# Redesigning an Antibody Fv Against a Gammaproteobacterial NTF2 Family Protein

The target is a nuclear transport factor 2 family protein from Gammaproteobacteria, and the binder is an antibody Fv made of two chains, VH and VL.

Target sequence: MKPVRIIMIAALLAAAATSAADPGKTSPSRSEKAELTALVEAWIDAEVVDDREALEQILDEAFVSTFASGKTLDRTAYIDFIISQDIPPFTVTNDFMALHGDTAVVIDVSESGKTKFTWIAKRVHGQWKVLAQTFTSVQTP

Starting binder, VH and VL: VH: EVKLVESGGDLVKPGGSLKLSCAASGFTFSDYWMSWVRQTPDKRLEWVATISKDGGSTYYPDSVKGRFTISRDNAKNTLYLQIDSLKSEDTAIYFCARNFIPVSMDYWGQGTSVTVSS VL: DIVMTQSPATLSVTPGDRVSLSCRASQTIRIYVHWYQQKSHESPRLLIKFADRLESGIPSRFSGSGSGSDFTLSINSVEPEDVGVYYCQNVFTLPTTFGGGTKLEIK

The two are predicted to dock like this:
Amino acid sequence: MKPVRIIMIAALLAAAATSAADPGKTSPSRSEKAELTALVEAWIDAEVVDDREALEQILDEAFVSTFASGKTLDRTAYIDFIISQDIPPFTVTNDFMALHGDTAVVIDVSESGKTKFTWIAKRVHGQWKVLAQTFTSVQTP
Amino acid sequence: EVKLVESGGDLVKPGGSLKLSCAASGFTFSDYWMSWVRQTPDKRLEWVATISKDGGSTYYPDSVKGRFTISRDNAKNTLYLQIDSLKSEDTAIYFCARNFIPVSMDYWGQGTSVTVSS
Amino acid sequence: DIVMTQSPATLSVTPGDRVSLSCRASQTIRIYVHWYQQKSHESPRLLIKFADRLESGIPSRFSGSGSGSDFTLSINSVEPEDVGVYYCQNVFTLPTTFGGGTKLEIK
Repeated sequence: MKPVRIIMIAALLAAAATSAADPGKTSPSRSEKAELTALVEAWIDAEVVDDREALEQILDEAFVSTFASGKTLDRTAYIDFIISQDIPPFTVTNDFMALHGDTAVVIDVSESGKTKFTWIAKRVHGQWKVLAQTFTSVQTP
Repeated sequence: EVKLVESGGDLVKPGGSLKLSCAASGFTFSDYWMSWVRQTPDKRLEWVATISKDGGSTYYPDSVKGRFTISRDNAKNTLYLQIDSLKSEDTAIYFCARNFIPVSMDYWGQGTSVTVSS
Repeated sequence: DIVMTQSPATLSVTPGDRVSLSCRASQTIRIYVHWYQQKSHESPRLLIKFADRLESGIPSRFSGSGSGSDFTLSINSVEPEDVGVYYCQNVFTLPTTFGGGTKLEIK
């Protein structure tokens, strides 16, 4: 059964005044920023609680993640790996967010500032799904 | 079967010191973060310390920071809490607790009683 | 620090009643609340993780709901062995904090 949080987030985002994406715009609206922020929070929460069903709703079938080591995992392998880990609750700070039509490019930063997470999402029927993620280590000065 | 047994609680005077122990069995102790939580006479629960799996990181609320020291000996499967500069408000039952995620407790011991009285 | 406020302080019920215990956080903690039961002369026992996830071995009459700052523990048919004090816990931020508890008793 889908967790109430994923359903609530999707319903809240779908209940917001939804408009067609502006294909030429790169700056997110306040509503779009809120949607993408809620998406990454739902993604983090699903990882912390080991919610495979939620992760499958958030991550596109074609999802890939490339880690700082250079290792690349597809959606199934990524979810299996995440569920095998003991991930504590964490937050991220948004460093960059741009939209190109129904595609979003987002860069978030870890609490320590030592890792950046670049991720790409697409919006289909008012619902965002994550297509790809890569981790970049921030080098020390 | 997970088992946590606290000991070392006592009646002590303000300004005194006490060292509590928690013996762990039924699980791989070094795989888990551990916490101490106290229950005051009014039945309120207050977190007082957390320690990482290898003992390298420790965390405390401001109310006890500088007076309480959490430590562990993974070879002995034992968690410790050193309590210095004891105050009357430190009177409580002290529980050790296993964390399935830092500060998230899935098993609690029976508790050991600390009374601070002049 | 995040203050967790539980209500009511005491709840007196008849076996078979459906009951709800409230927990409110002073700011959003998303889903990061746990619920514990403490019976007389016992240590706390984990009931619900992350707002709505039942811990293994806990009877299905217990359930949790809510997100953000308002959370509910429900018992759909109270049994005599459910007598005790129920605590919610913020695990979103340090310091981790507990509510003041709700005492459940049988009339």

Nothing here has been measured in a lab: the structures are computed, and each effect is called from a prediction model's own judgement of the interface. Antibody residues are numbered straight along each chain, not by an antibody scheme.

The modelled site on the target combines a helical stretch (Glu41, Ile44, Asp45, Glu47, Val48, Val49) with two loop segments (Asp50 and Asp51, then Asp86 through Thr91). It is rich in acid, with greasy patches in between. In the starting model, VH reaches it through CDR-H3, where Ile101 and Pro102 both rest on the target's Pro88. VL does more of the touching. Arg30 lies against Glu41 and forms a salt bridge with Asp45. Ile31 contacts Arg5 and Asp45. Tyr32 hydrogen-bonds to Asp45 and covers Val48 and Pro89. Phe50 sits on Val48 and Val49, Arg53 contacts Val49 and pairs with Asp51, and Phe92 meets Thr91.

Each mutant below is compared with the working design, meaning the best one so far. A mutant that improves on it takes its place; otherwise the working design stays as it was.

1. Does VH I101K + P102V make this binder a weaker binder of the target? Prediction: No, a stronger one, by a clear margin. Both mutations are in CDR-H3, where the old Ile and Pro only lean on Pro88. The new Lys101 forms salt bridges with Asp50 and Asp86, and its side chain hydrogen-bonds to the backbone of Val48. Val102 makes only slight contact with Pro88, and VL Ile31 loses its contact with Arg5. A positive charge among acids probably helps, though the pair was tested together and the credit can't be divided. Both mutations join the working design.

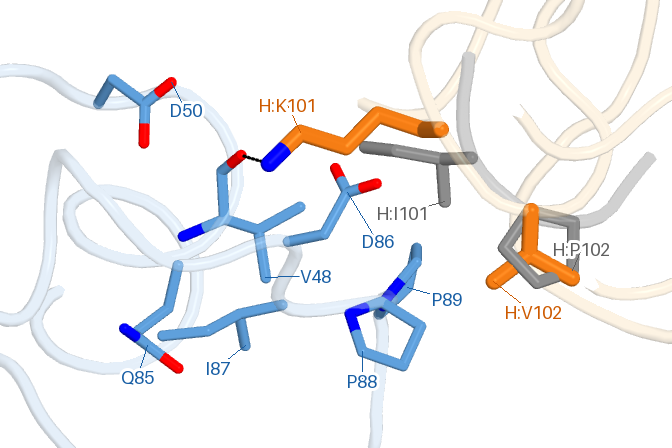
Close-up of VH I101K + P102V near the target's Val48, Asp50, Asp86 and Pro88, with the old side chains in gray, the new ones in orange and the target's residues in blue. Throughout, dashed lines are the polar contacts of just the one model drawn; the text counts only contacts that most of the models share.

2. Suppose VL I31V + Y32K were present. Would this binder become a poorer binder of the target? Prediction: Yes, a much poorer one. These neighbours sit in CDR-L1. Before the change, Ile31 touches Asp45, while Tyr32 hydrogen-bonds to Asp45 and packs against Val48 and Pro89. Afterwards the model can't place either new side chain with confidence, so there are no new contacts to read. One plausible reason is that Lys32, despite a charge that should suit Asp45, has no aromatic ring to lay over Val48 and Pro89. The working design is unchanged.

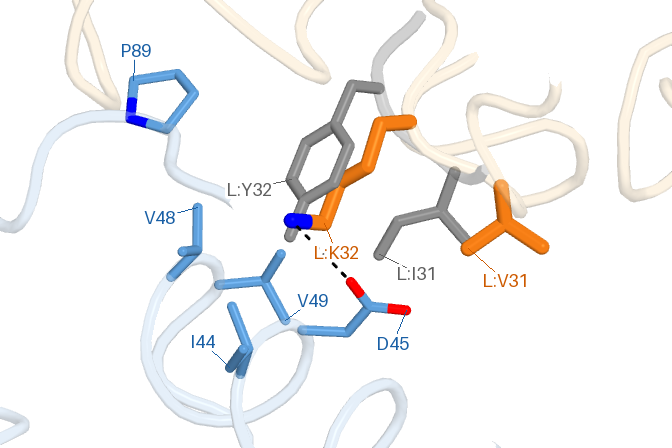
Close-up of VL I31V + Y32K near the target's Asp45, Val48 and Pro89.

3. True or false: VH V102A + VL I31T strengthens binding to the target. Prediction: False; binding gets weaker, by a plain but not drastic amount. In CDR-H3, Val102 had grazed Pro88, and Ala102 instead makes a hydrogen bond to Asp86 through its own backbone. In CDR-L1, Thr31 keeps only a trace of Ile31's contact with Asp45. Elsewhere, VL Arg53 loses a side-chain hydrogen bond to the backbone of Val49. Both new side chains offer less greasy surface, which may be the cost, but the two mutations can't be separated. Neither is kept.

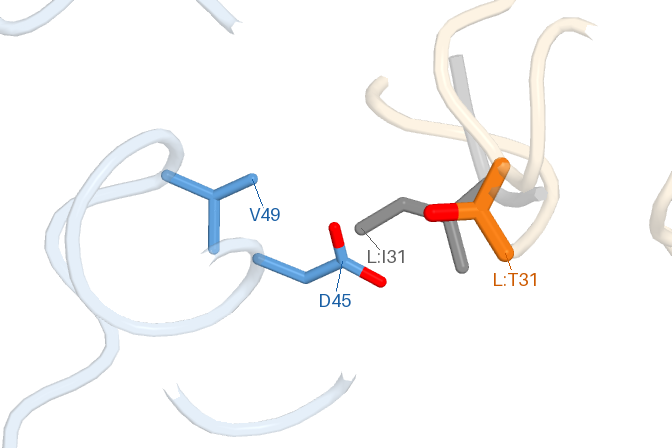
Close-up of VL I31T, one of this mutant's two mutations, near the target's Asp45 and Val49.

4. Where does the VL Y32F variant land relative to the working design? Prediction: On par. This is a very small mutation: the ring stays and the hydroxyl goes. Tyr32's hydrogen bond to Asp45 disappears with it, while the packing on Asp45, Val48 and Pro89 remains. The likely reading is that the aromatic face matters more here than the polar tip. With no gain to bank, Tyr32 stays.

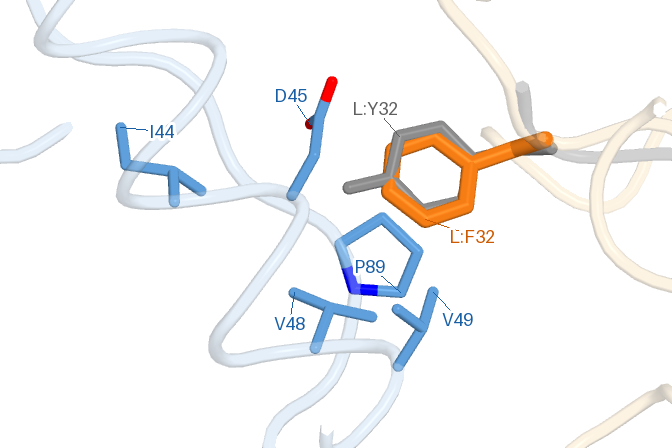
Close-up of VL Y32F near the target's Asp45, Val48 and Pro89.

5. Does VL F50L + F92Y strengthen or weaken the complex with the target? Prediction: Weakens it, severely. Phe50 in CDR-L2 covers Val48 and Val49, and Phe92 in CDR-L3 covers Pro89 and Thr91. In the mutant neither replacement has a position the model is sure of. Leu50 gives up an aromatic ring and Tyr92 adds a polar group, so either could be at fault, and this pair alone doesn't say which. Both Phe residues stay.

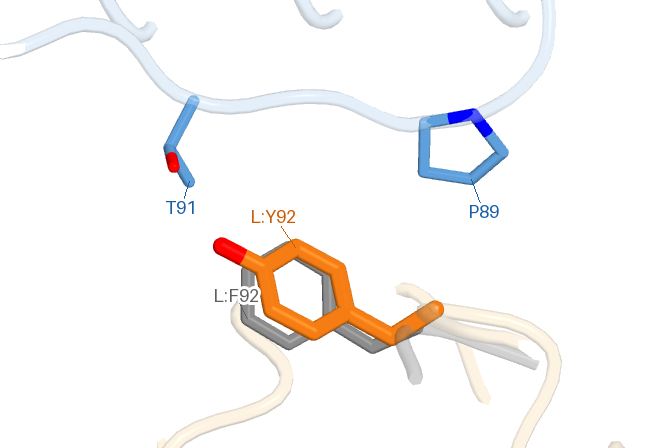
Close-up of VL F92Y, one of this mutant's two mutations, near the target's Pro89 and Thr91.

6. If VL R30G + F92Y were the only difference from the working design, would binding remain the same? Prediction: No, it would decrease, and by a lot. Arg30 in CDR-L1 lies along Glu41 and forms a salt bridge with Asp45; Gly30 has no side chain to do either. Phe92 again becomes Tyr. Neither new residue is placed confidently. Losing the positive charge beside two acids is a reasonable suspect, but the pairing leaves each mutation's share open. The working design carries on unchanged.

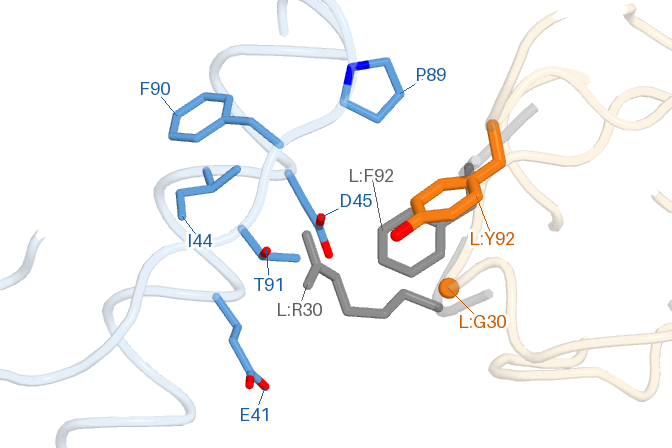
Close-up of VL R30G + F92Y near the target's Glu41, Asp45, Pro89 and Thr91.

7. Does VH S57N make this binder a weaker binder of the target? Prediction: No, binding is unchanged. Position 57 is in CDR-H2, and neither Ser nor Asn holds a steady contact with the target. Swapping one small polar residue for another away from the contact surface would be expected to do little. Ser57 is retained.

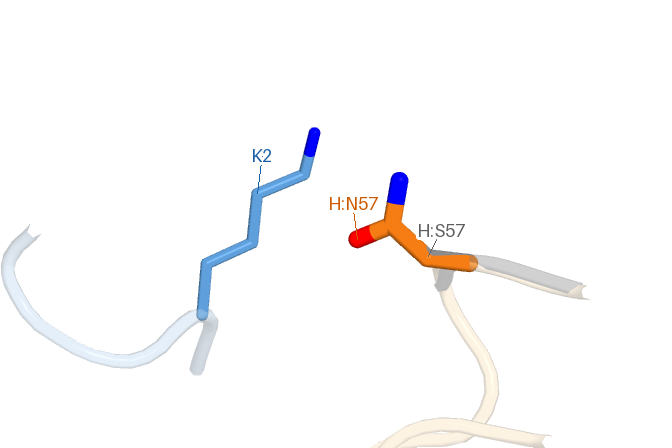
Close-up of VH S57N, with the target's Lys2 the nearest residue drawn.

8. Suppose VL F50L were present by itself. Would this binder become a poorer binder of the target? Prediction: Yes, a far poorer one. Leu50 still packs on Val49 but no longer reaches Val48, and a new contact between VH Val102 and Asp86 doesn't make up for it. Leu is greasy too, so the probable loss is the breadth of the aromatic ring. This single mutation shows that F50L is damaging without any help from F92Y. Phe50 stays.

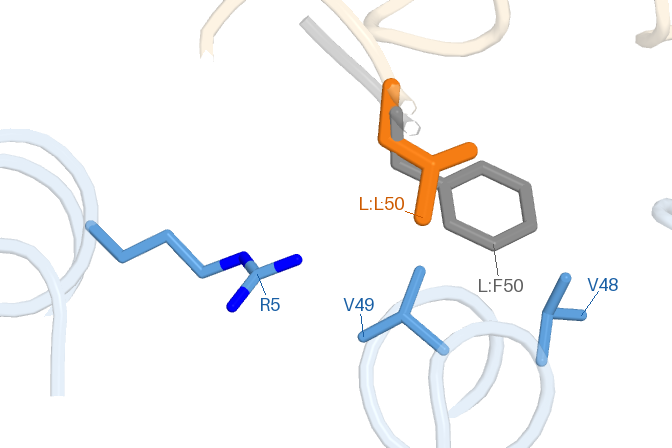
Close-up of VL F50L near the target's Val48 and Val49.

9. True or false: VL R30A strengthens binding to the target. Prediction: False; binding gets much weaker. Arg30's contact with Glu41 and its salt bridge with Asp45 are both gone, and Ala30 isn't confidently placed. Ala is short and uncharged, so it can't answer either acid, which is the likeliest explanation. Here Arg30 is tested alone, and its removal is enough to cause a large predicted loss. Arg30 stays.

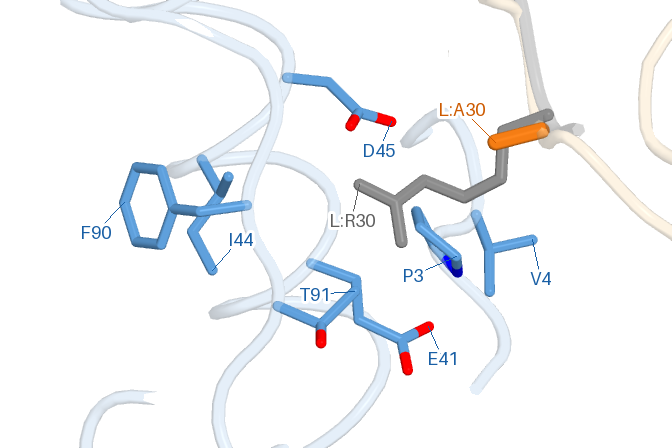
Close-up of VL R30A near the target's Glu41 and Asp45.

10. Where does the VH W33S + N99S variant land relative to the working design? Prediction: Above it, by a wide margin. Trp33 in CDR-H1 and Asn99 in CDR-H3 have no steady contact with the target, and neither do the serines. What shifts is nearby: VH Lys101 now packs on Asp86 and hydrogen-bonds to it through its backbone, while VL Arg53 loses its side-chain hydrogen bond to the backbone of Val49. Those changes don't fully explain so large a gain, and the two mutations can't be ranked against each other. Both enter the working design.

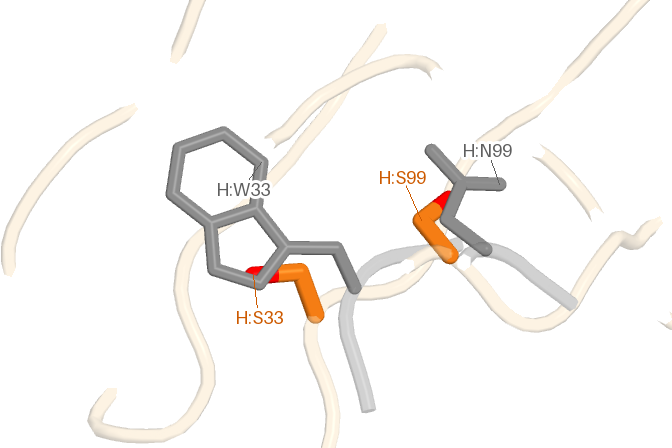
Close-up of VH W33S + N99S, where no target residue lies close enough to be drawn.

11. Does VH V102R strengthen or weaken the complex with the target? Prediction: Strengthens it, clearly. This revisits CDR-H3 position 102, where Val rests on Pro88. Arg102 rests on Pro88 too, and no new salt bridge appears. The listed contacts therefore look the same before and after, and they don't explain the improvement. Arg102 is carried forward.

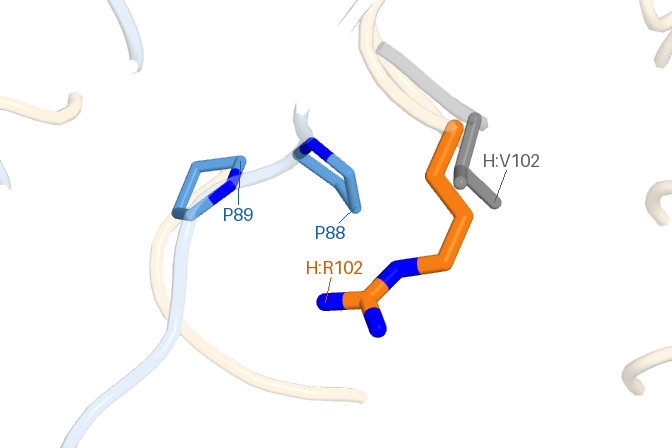
Close-up of VH V102R near the target's Pro88 and Pro89.

12. If VH K101I were the only difference from the working design, would binding remain the same? Prediction: No, it would decrease, and sharply. Ile101 keeps the backbone hydrogen bond to Asp86 and packs on Val48. It loses Lys101's salt bridge with Asp50, its side-chain hydrogen bond to the backbone of Val48 and its packing on Asp86. VH Arg102 also comes away from Pro88. On the VL side, Arg30 gains a side-chain hydrogen bond to the backbone of Phe90, and Phe92 a contact with Pro89, without rescuing the mutant. The missing positive charge is the probable cause. Lys101 stays.

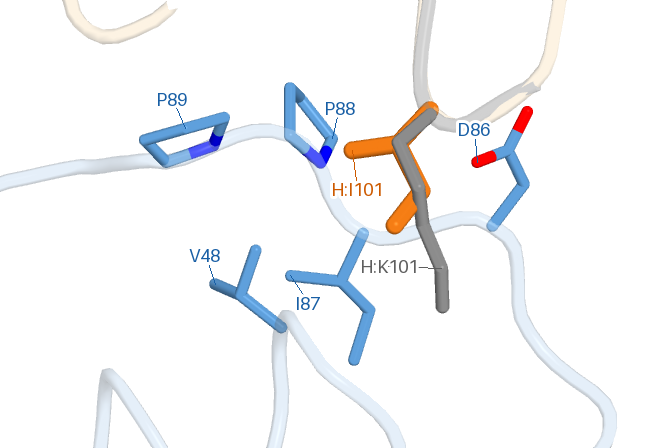
Close-up of VH K101I near the target's Val48, Asp86 and Pro88.

13. Does VH F100S + VL Y32I make this binder a weaker binder of the target? Prediction: Yes, much weaker. Phe100 in CDR-H3 only brushes Asp86, whereas Tyr32 is well engaged with Asp45, Val48 and Pro89. Neither Ser100 nor Ile32 is confidently placed. Ile32 is greasy but has no ring, which may matter at this spot, though the blame can't be assigned within the pair. Both original residues stay.

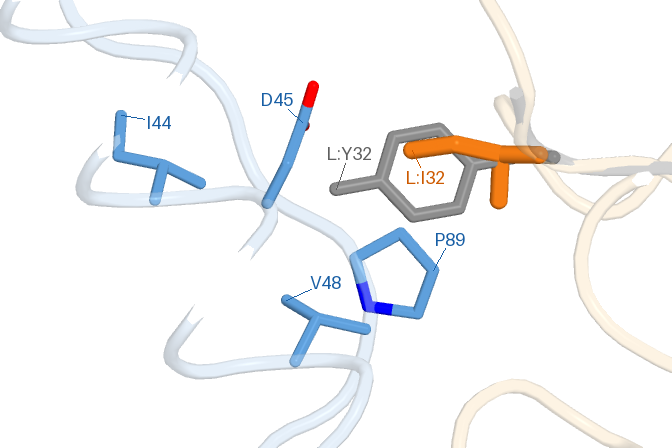
Close-up of VL Y32I, one of this mutant's two mutations, near the target's Asp45, Val48 and Pro89.

14. Suppose VL R30S + F92Y were present. Would this binder become a poorer binder of the target? Prediction: Yes, a far poorer one. Ser30 barely grazes Asp45 and has lost Glu41 altogether, while Tyr92 packs on Thr91 just as Phe92 did. Ser is polar but carries no charge to pair with Asp45, which is a likely part of the problem. The effect of Tyr92 is still not isolated. The working design holds.

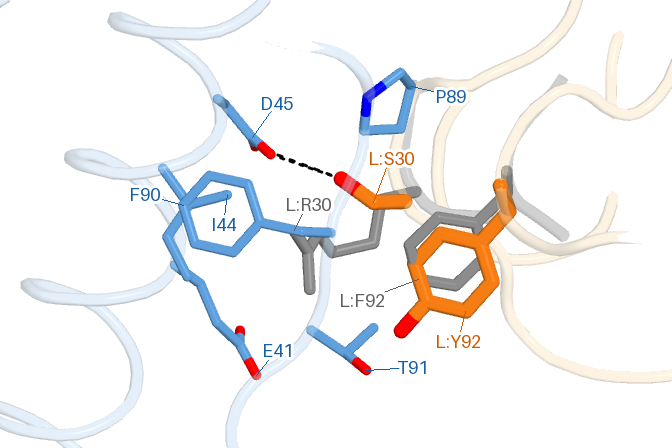
Close-up of VL R30S + F92Y near the target's Glu41, Asp45 and Thr91.

15. True or false: VH F100L + VL F50V strengthens binding to the target. Prediction: False; binding gets far weaker. Leu100 loses Phe100's faint touch on Asp86, and Val50 keeps Val49 but not Val48. VH Lys101 trades its hydrogen bonds to Val48 and Asp86 for one to the backbone of Gln85. VL Arg30 leaves Glu41 and hydrogen-bonds to the backbone of Phe90, and Phe92 gains Pro89. The smaller, ringless Val50 may well contribute, but the mutations were made together. Neither is kept.

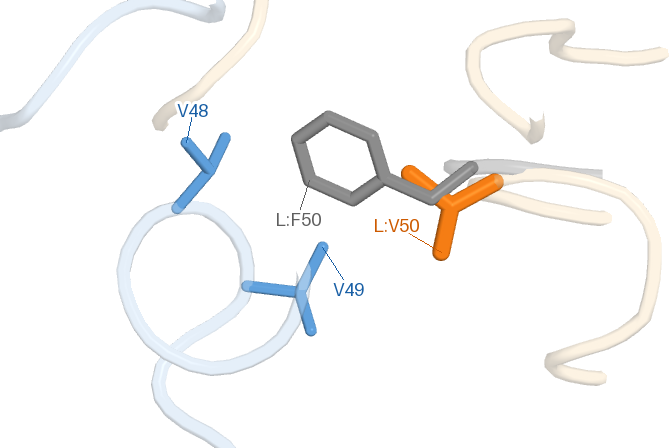
Close-up of VL F50V, one of this mutant's two mutations, near the target's Val48 and Val49.

16. Where does the VH R102P variant land relative to the working design? Prediction: Below it, by a wide margin. Pro102 hardly meets Pro88, where Arg102 had packed, and neighbouring Lys101 loses its packing on Asp86. Pro's short, uncharged side chain probably covers less of the target than Arg's long one. Arg102 stays.

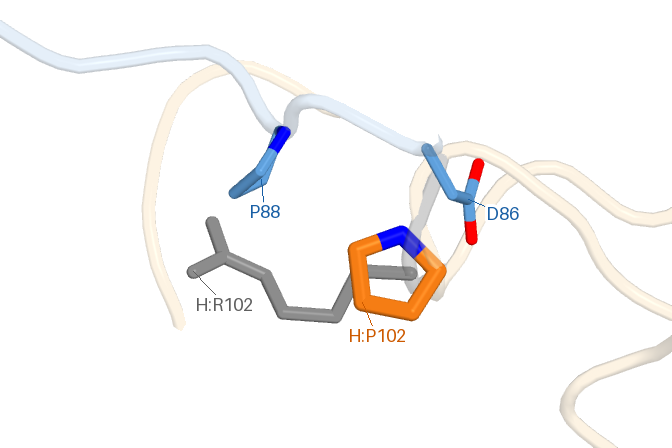
Close-up of VH R102P near the target's Asp86 and Pro88.

The best design overall is therefore the one that emerged from the V102R mutant. Relative to the start it carries W33S + N99S + I101K + P102R, all in VH, with VL untouched. It is predicted to bind far better than the starting Fv, and its modelled interface is confident.

Final binder, VH and VL: VH: EVKLVESGGDLVKPGGSLKLSCAASGFTFSDYSMSWVRQTPDKRLEWVATISKDGGSTYYPDSVKGRFTISRDNAKNTLYLQIDSLKSEDTAIYFCARSFKRVSMDYWGQGTSVTVSS VL: DIVMTQSPATLSVTPGDRVSLSCRASQTIRIYVHWYQQKSHESPRLLIKFADRLESGIPSRFSGSGSGSDFTLSINSVEPEDVGVYYCQNVFTLPTTFGGGTKLEIK

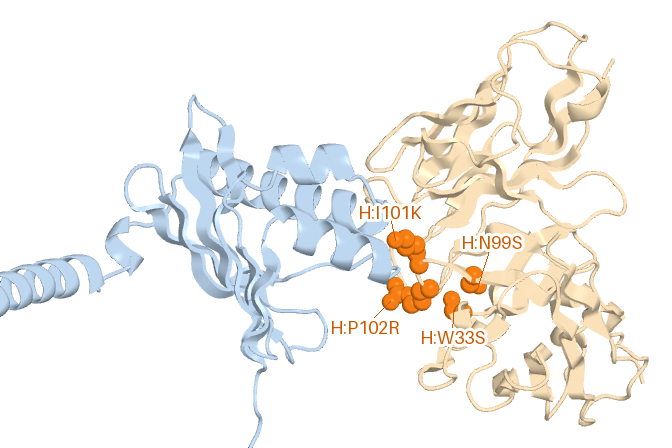
The whole final complex, with the target in pale blue, the binder in pale orange and the side chains that differ from the start shown as orange spheres.

What does this target want from a binder? The predictions favor positive charge set among its acids. VL position 30 wants Arg, facing Glu41 and Asp45: Ala alone is predicted to be very costly, and the mutants with Gly or Ser fare no better. VH position 101 wants Lys, near Asp50 and Asp86, and going back to Ile forfeits much of the predicted gain. VH position 102 favors Arg over Val or Pro, although the contacts only partly show why.

Between the acids, the predictions favor flat aromatic side chains. VL position 50 wants Phe over Val48 and Val49, since even Leu is a poor substitute. VL position 32 wants a ring over Val48 and Pro89. Tyr and Phe look equivalent there, while Lys and Ile appeared only in poor mutants that carried a second mutation.

Some positions remain open. Phe92 was changed only alongside other mutations, as were Ile31 and Phe100, so their own worth is uncertain. Arg53, paired with Asp51, was never tested. Ser at VH 33 and 99 is favored as a pair, without direct contact to explain it.

What to avoid, on these predictions, is trimming the charged or aromatic anchors down to small or uncharged side chains.